User: The target is a Crp/Fnr family transcriptional regulator from Paenibacillaceae.

Target sequence: MKEILFLRKLPLFEQLSEEEIAEIASLLVIKEYDKGSNLFWEKEEGNELYIIQSGAVKIYRQEEGREIILTVFHAHDYFGEMALFGDQSVRSASASTLDKTKVFILRRVHFLELLQKKPDIFIKILNTTLERLRKANELIADLAFNSANSRVARLLFRLSEEQTGQYVIPLKLTHHQIADMTATTRETVTKILSDMQNRGIIQIIRKQITITDPEELKACASLE

Starting nanobody, numbered sequentially: EVQLVESGGGVVQPGGSLRLSCAASGSIFIPNFAAWYRQAPGKQRELVALITSSGSPSSADSVKGRFTISRVNAKDTVYLQMNSLRPEDTALYYCYMFYRFSGSGSDYWGQGTLVTVSS

Computed backbone of the complex, before any changes:
């Protein structure tokens, strides 16, 4: 069966016997979705795991008419598992297809039974979840750094004064003071100022900040 | 809307002292920082001192050791204590406050209070 051959190739099932894979295959529902189809919406109750055979699915949230794509899954990925564990069985995000997509669907009751019989599958799910958490943490850090970068640039631009053809900050500021004024941490300010100095945007000598590239500083200040 | 009202300017002899105050109204938030600027006749406006939301002050080298900025959060008031005044300190002194309510933030200026140091 084509389904059994596909399931055998999944990392999630790689250590299962042919009999175990055949049992799983008998519990799956196969569905095909056109491009742009919603598989589920945020806050709906969920009781299914999805495995992508072909196509692509975006995981997203909506806030005031804006869509924020959290991730995109492709063939061999699974998703929807978050609603199968924990106190609430609600979907944490929405899922929709980016292409014509074929999925295998496994109901919660069968999925949980499978985990009890084959604990090794649980370990693989845990490892995948940890990897997804690490990627989410990296994205959070990147967003926080870029926002803080703009705030520091705006502060430096605001405090700068022209002196003898140069733009300078006319008083000495500690990294802690800059962090206070920009609502971030001292460590983040240190990283931002170092980056700006390495890029030739500012120069710092004995806590005196000189703006060496006002146009690039202004560009940093305009970023959202 | 935030409004800043300065007071405490006047005429003083060299070596004398003055205390400027700036009262803020129209906001329940503490500013991210507050500052005093000054502008002498024929010169550009210059930053004199600032104080951060945590109460950490900094002063320009030209007034370090002579001028002290402070804040009383309960009164939404920022002070500039000016000691050992010199004729070159003669200027119109402006209060400035920056508030980050969201996004890029907003800055506010007072009307200015005149300080004259003369014999």

Advisor: Every structure and change in binding described here is predicted, not measured.

User: What does L50R/S56W do to the nanobody?

Advisor: It scores far below the starting design. In CDR2, L50 rests against target L171, L173 and M181, while S56 hydrogen-bonds to target Q177. The variant has no reliable pose. Burying a charge among hydrophobic residues is probably costly, though the bulky tryptophan may also interfere.

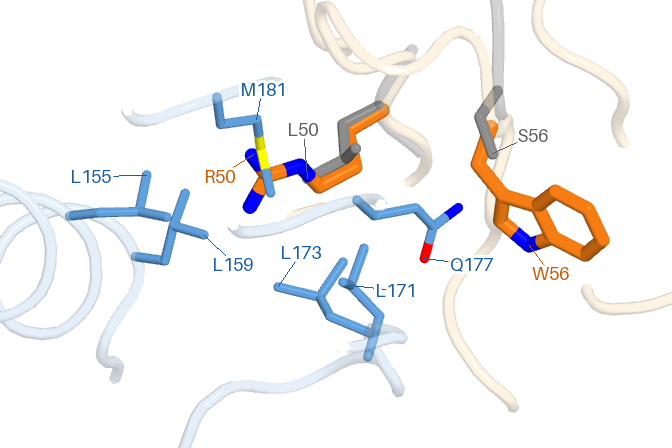
L50R/S56W overlaid on the parent's pose near target L171, L173, Q177 and M181, with old side chains gray, new ones orange and target residues blue. These views use one predicted model apiece and draw its polar contacts as dashes; the discussion ignores those that don't recur across predictions.

User: What about F33L/S104K?

Advisor: The predicted effect is strongly negative. F33 in CDR1 nestles against target L155, L159 and M181, whereas S104 in CDR3 only grazes target R154. The model cannot place this variant confidently. Leucine may underfill the hydrophobic patch, and lysine may repel the arginine.

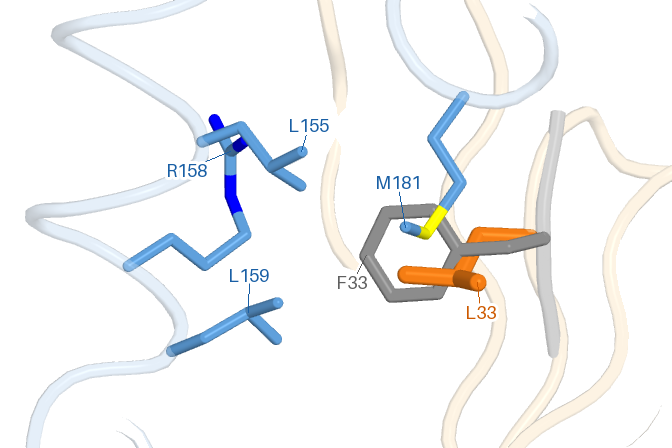
F33L overlaid on the parent's pose beside target L155, L159 and M181.

User: And S59I/Y96W?

Advisor: By the model, it is much less likely to bind. Binder S59 only brushes target L171, but Y96 in CDR3 lies against target R158 and hydrogen-bonds to it. Tryptophan is larger and lacks the hydroxyl, which might matter, although no dependable pose shows what either new residue does.

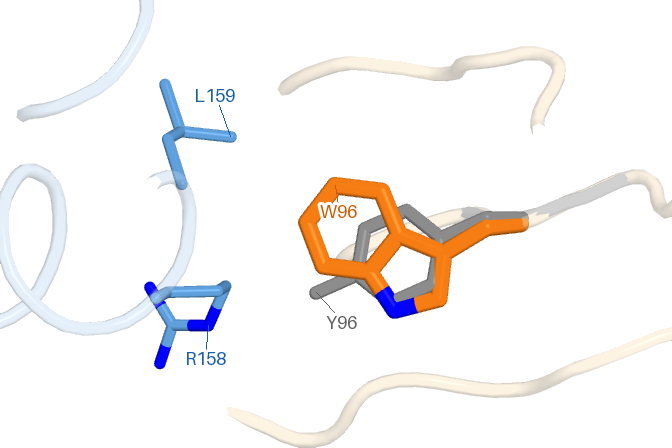
Y96W superimposed on the parent's pose near target R158 and L159.

User: How does P57S/S58L fare?

Advisor: It scores far below the parent, still the starting design. In CDR2, the P57 backbone hydrogen-bonds to target Q177, and S58 to the backbone of target K172. The variant's placement is uncertain. Losing proline may loosen the loop, and leucine's side chain cannot form hydrogen bonds.

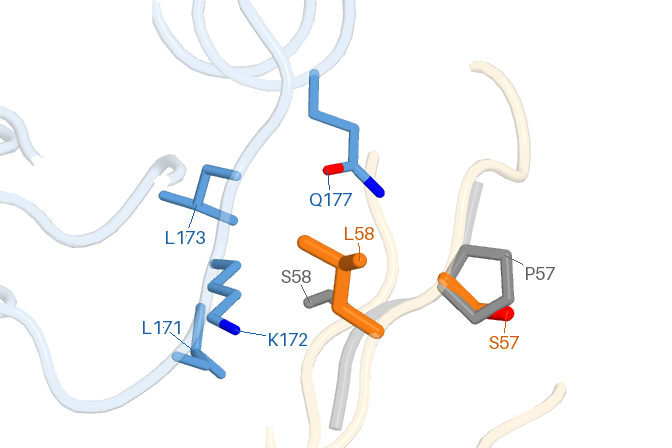
P57S/S58L overlaid on the parent's pose beside target L171, K172 and Q177.

User: What happens with I28D/Y99F?

Advisor: The predicted effect is positive, and this variant becomes the parent. I28 in CDR1 has no lasting contact, while D28 forms a salt bridge with target K135. Binder position 99 makes no steady contact with either ring. The new charge pair is a plausible explanation, but neither mutation is tested alone.

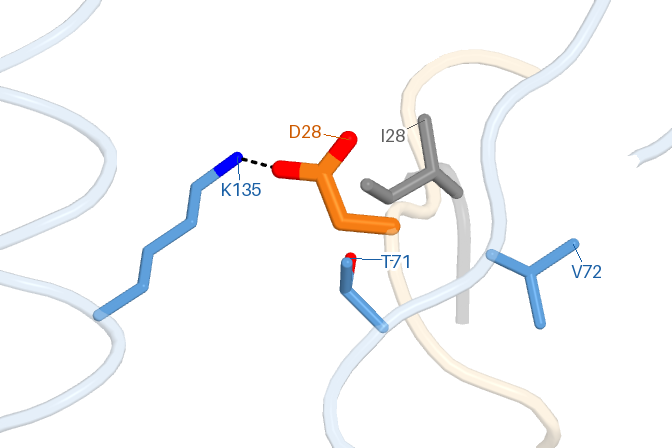
I28D near target T71, V72 and K135, with the old binder overlaid on the new pose.

User: And R100Y/D107E?

Advisor: It scores above the parent, so both CDR3 mutations carry forward. The pose shifts: R100's salt bridge with target E138 gives way to Y100 lying against target R151, T182 and A183. Where D107 hardly reaches target R158, the longer E107 forms a salt bridge. Binder N32 also gains a hydrogen bond to the target's D180 backbone, though framework E46 approaches the like-charged target E161. A less positive CDR3 may suit this arginine-rich surface.

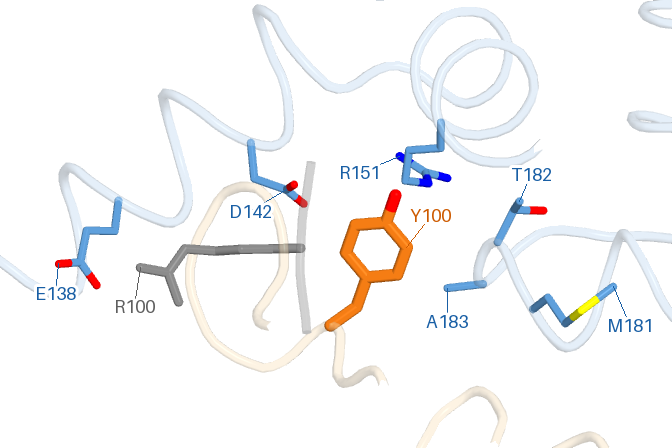
R100Y with target E138, R151, T182 and A183.

User: What does L50N/S104D do?

Advisor: Binding becomes far less likely, by the model, and no convincing pose emerges. Binder S104 has no stable contact to lose, but L50 sits against target L171, L173 and M181. Polar asparagine probably suits that patch poorly, though S104D could contribute.

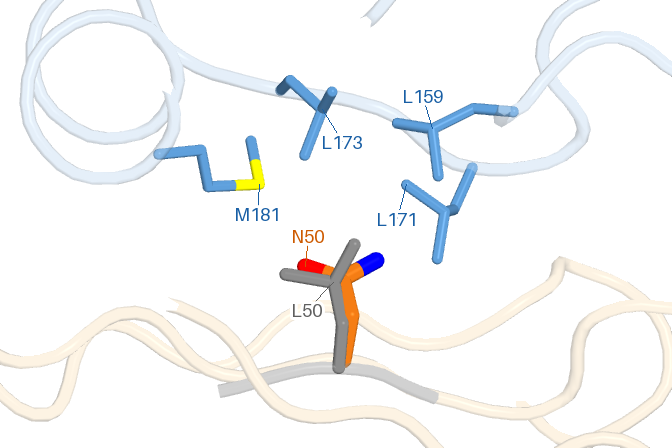
L50N superimposed on the parent's pose near target L171, L173 and M181.

User: How about F101R/G105E?

Advisor: This variant scores above the parent and replaces it. In CDR3, G105 has no steady partner, whereas E105 lies along target R154 and forms salt bridges with R154 and R158. Binder position 101 makes no lasting contact before or after. Binder Y100 gains a hydrogen bond to target R151 but leaves T182, and binder Y96 loses its hydrogen bond to target R158. The added charge pairing plausibly outweighs those losses.

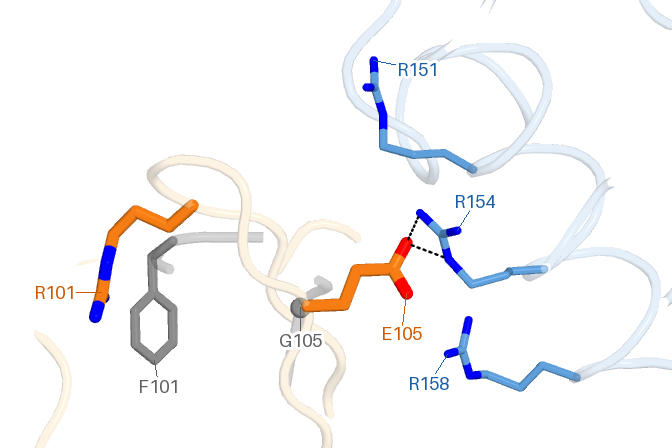
F101R/G105E with target R151, R154 and R158.

User: What comes of L50R/Y96D?

Advisor: The predicted effect is heavily negative, with no trustworthy pose. Binder Y96 now only skims target R158, while L50 still contacts target L171, L173 and M181. Each variant that makes position 50 polar or charged falls sharply, suggesting a need for hydrophobicity, though each carries a second mutation.

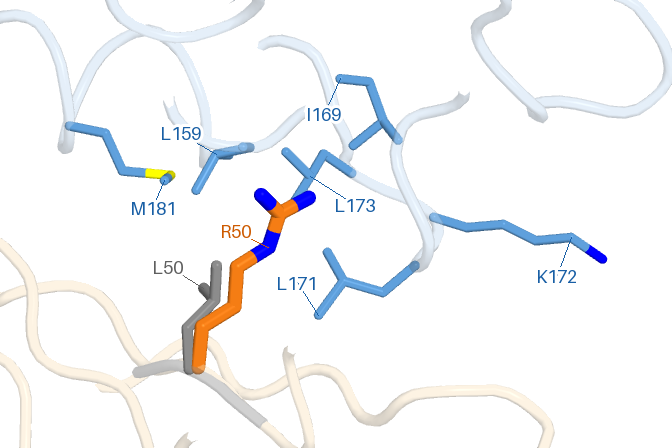
L50R overlaid on the parent's pose among target L159, L171, L173 and M181.

User: And Y100R/E105S?

Advisor: It scores far below the parent. Binder Y100 hydrogen-bonds to target R151 and touches A183; R100 does neither, and puts a positive charge against R151. S105 loses the salt bridges to target R154 and R158. Binder Y96 regains its hydrogen bond and packing with R158, apparently too little to offset the poorer charge match.

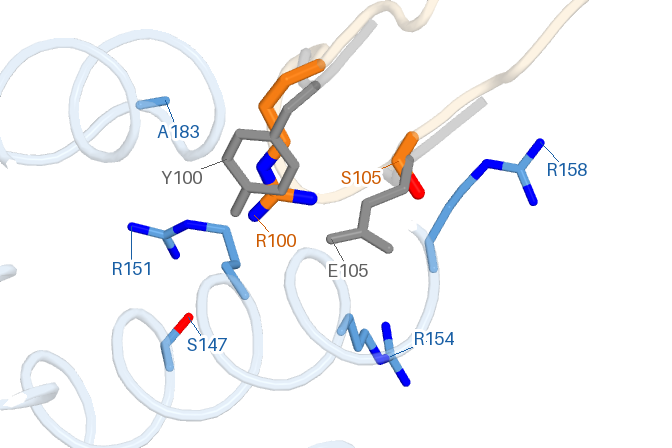
Y100R/E105S with target R151, R154, R158 and A183.

User: What about N32D/S58G?

Advisor: By the model, it is less likely to bind. Binder D32 still touches target M181 but lacks N32's hydrogen bond to the target's D180 backbone, probably because aspartate cannot donate one. Binder G58 loses serine's bond to the target's K172 backbone and only brushes L171 and Q177. Either loss could matter.

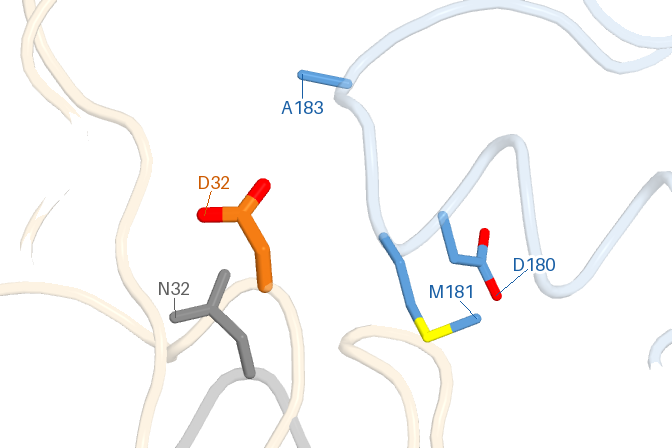
N32D beside target D180, M181 and A183.

User: How does Y96F/E105L compare?

Advisor: It has a large negative predicted effect. Binder F96 sits more closely against target R158 than tyrosine does, and binder L50 picks up target L159. However, L105 gives up the salt bridges to target R154 and R158, while binder Y100 loses its hydrogen bond to target R151 and its contact with A183. Extra packing seems a poor substitute for charge pairing here.

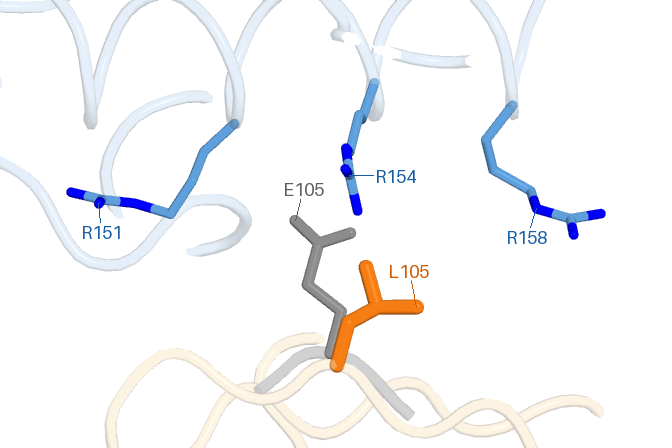
E105L with target R151, R154 and R158.

User: What happens with T52S/E105D?

Advisor: It scores below the parent. Binder S52 keeps the hydrogen bond to target D180 but, lacking threonine's methyl, loses packing against Q177, D180 and M181. The shorter D105 pairs with target R154 but no longer R158. Among other adjustments, binder N32 moves its hydrogen bond from the target's D180 backbone to M181's, and binder S53 bonds to D180's. Shortening either side chain could explain the decline.

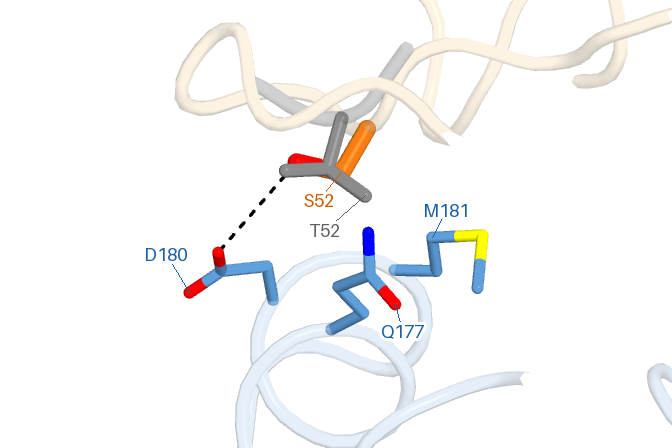
T52S beside target Q177, D180 and M181.

User: And A34M/E105Y?

Advisor: The model makes it much less likely to bind. Binder position 34 has no consistent contact either way, so contacts cannot explain any effect there. Y105 still leans on target R154 but cannot form salt bridges. Binder F98 also comes away from target R158, and binder N32 and Y100 lose their hydrogen bonds to target D180 and R151, respectively. The missing negative charge is a likely contributor.

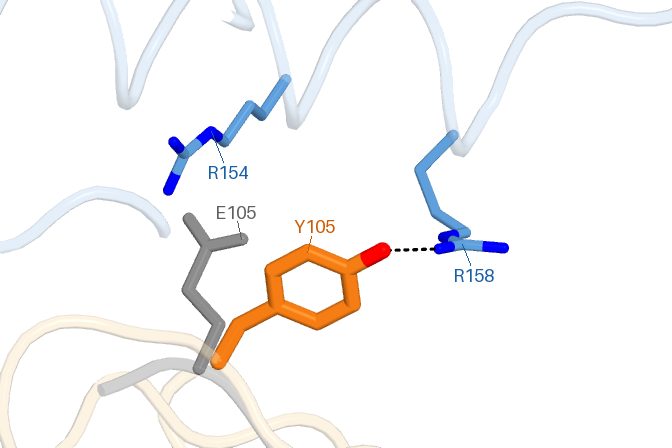
E105Y near target R154 and R158, with the old binder overlaid on the new pose.

User: Which design is best overall, and what does this target want?

Advisor: The best carries I28D/Y99F/R100Y/F101R/G105E/D107E and scores far above the start, with a confidently predicted interface.

Its sequence: EVQLVESGGGVVQPGGSLRLSCAASGSDFIPNFAAWYRQAPGKQRELVALITSSGSPSSADSVKGRFTISRVNAKDTVYLQMNSLRPEDTALYYCYMFFYRSGSESEYWGQGTLVTVSS

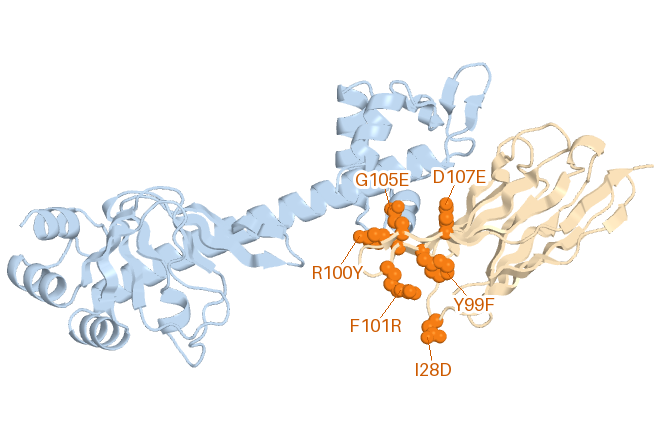
The final complex, with the target pale blue, the binder pale orange and side chains that differ from the start as orange spheres.

The predictions favor hydrophobic binder residues F33, L47 and L50 over the target surface formed by L155, L159, P170, L171, L173 and M181. Beside them, small polar binder residues N32, T52, S54, S56 and S58 supply hydrogen bonds to target K172, Q177 and D180.

In CDR3, they favor aromatic F98 and Y100 against target R158 and R151, with glutamates at 105 and 107 long enough to reach R158, and E105 also pairing with target R154. Binder D28's salt bridge is absent from the final interface.

Because mutations come in pairs, individual roles remain inferences. Still, the predictions argue against a polar or charged residue at binder position 50, arginine at 100, a neutral residue at 105, and smaller side chains at 33, 52 or 58.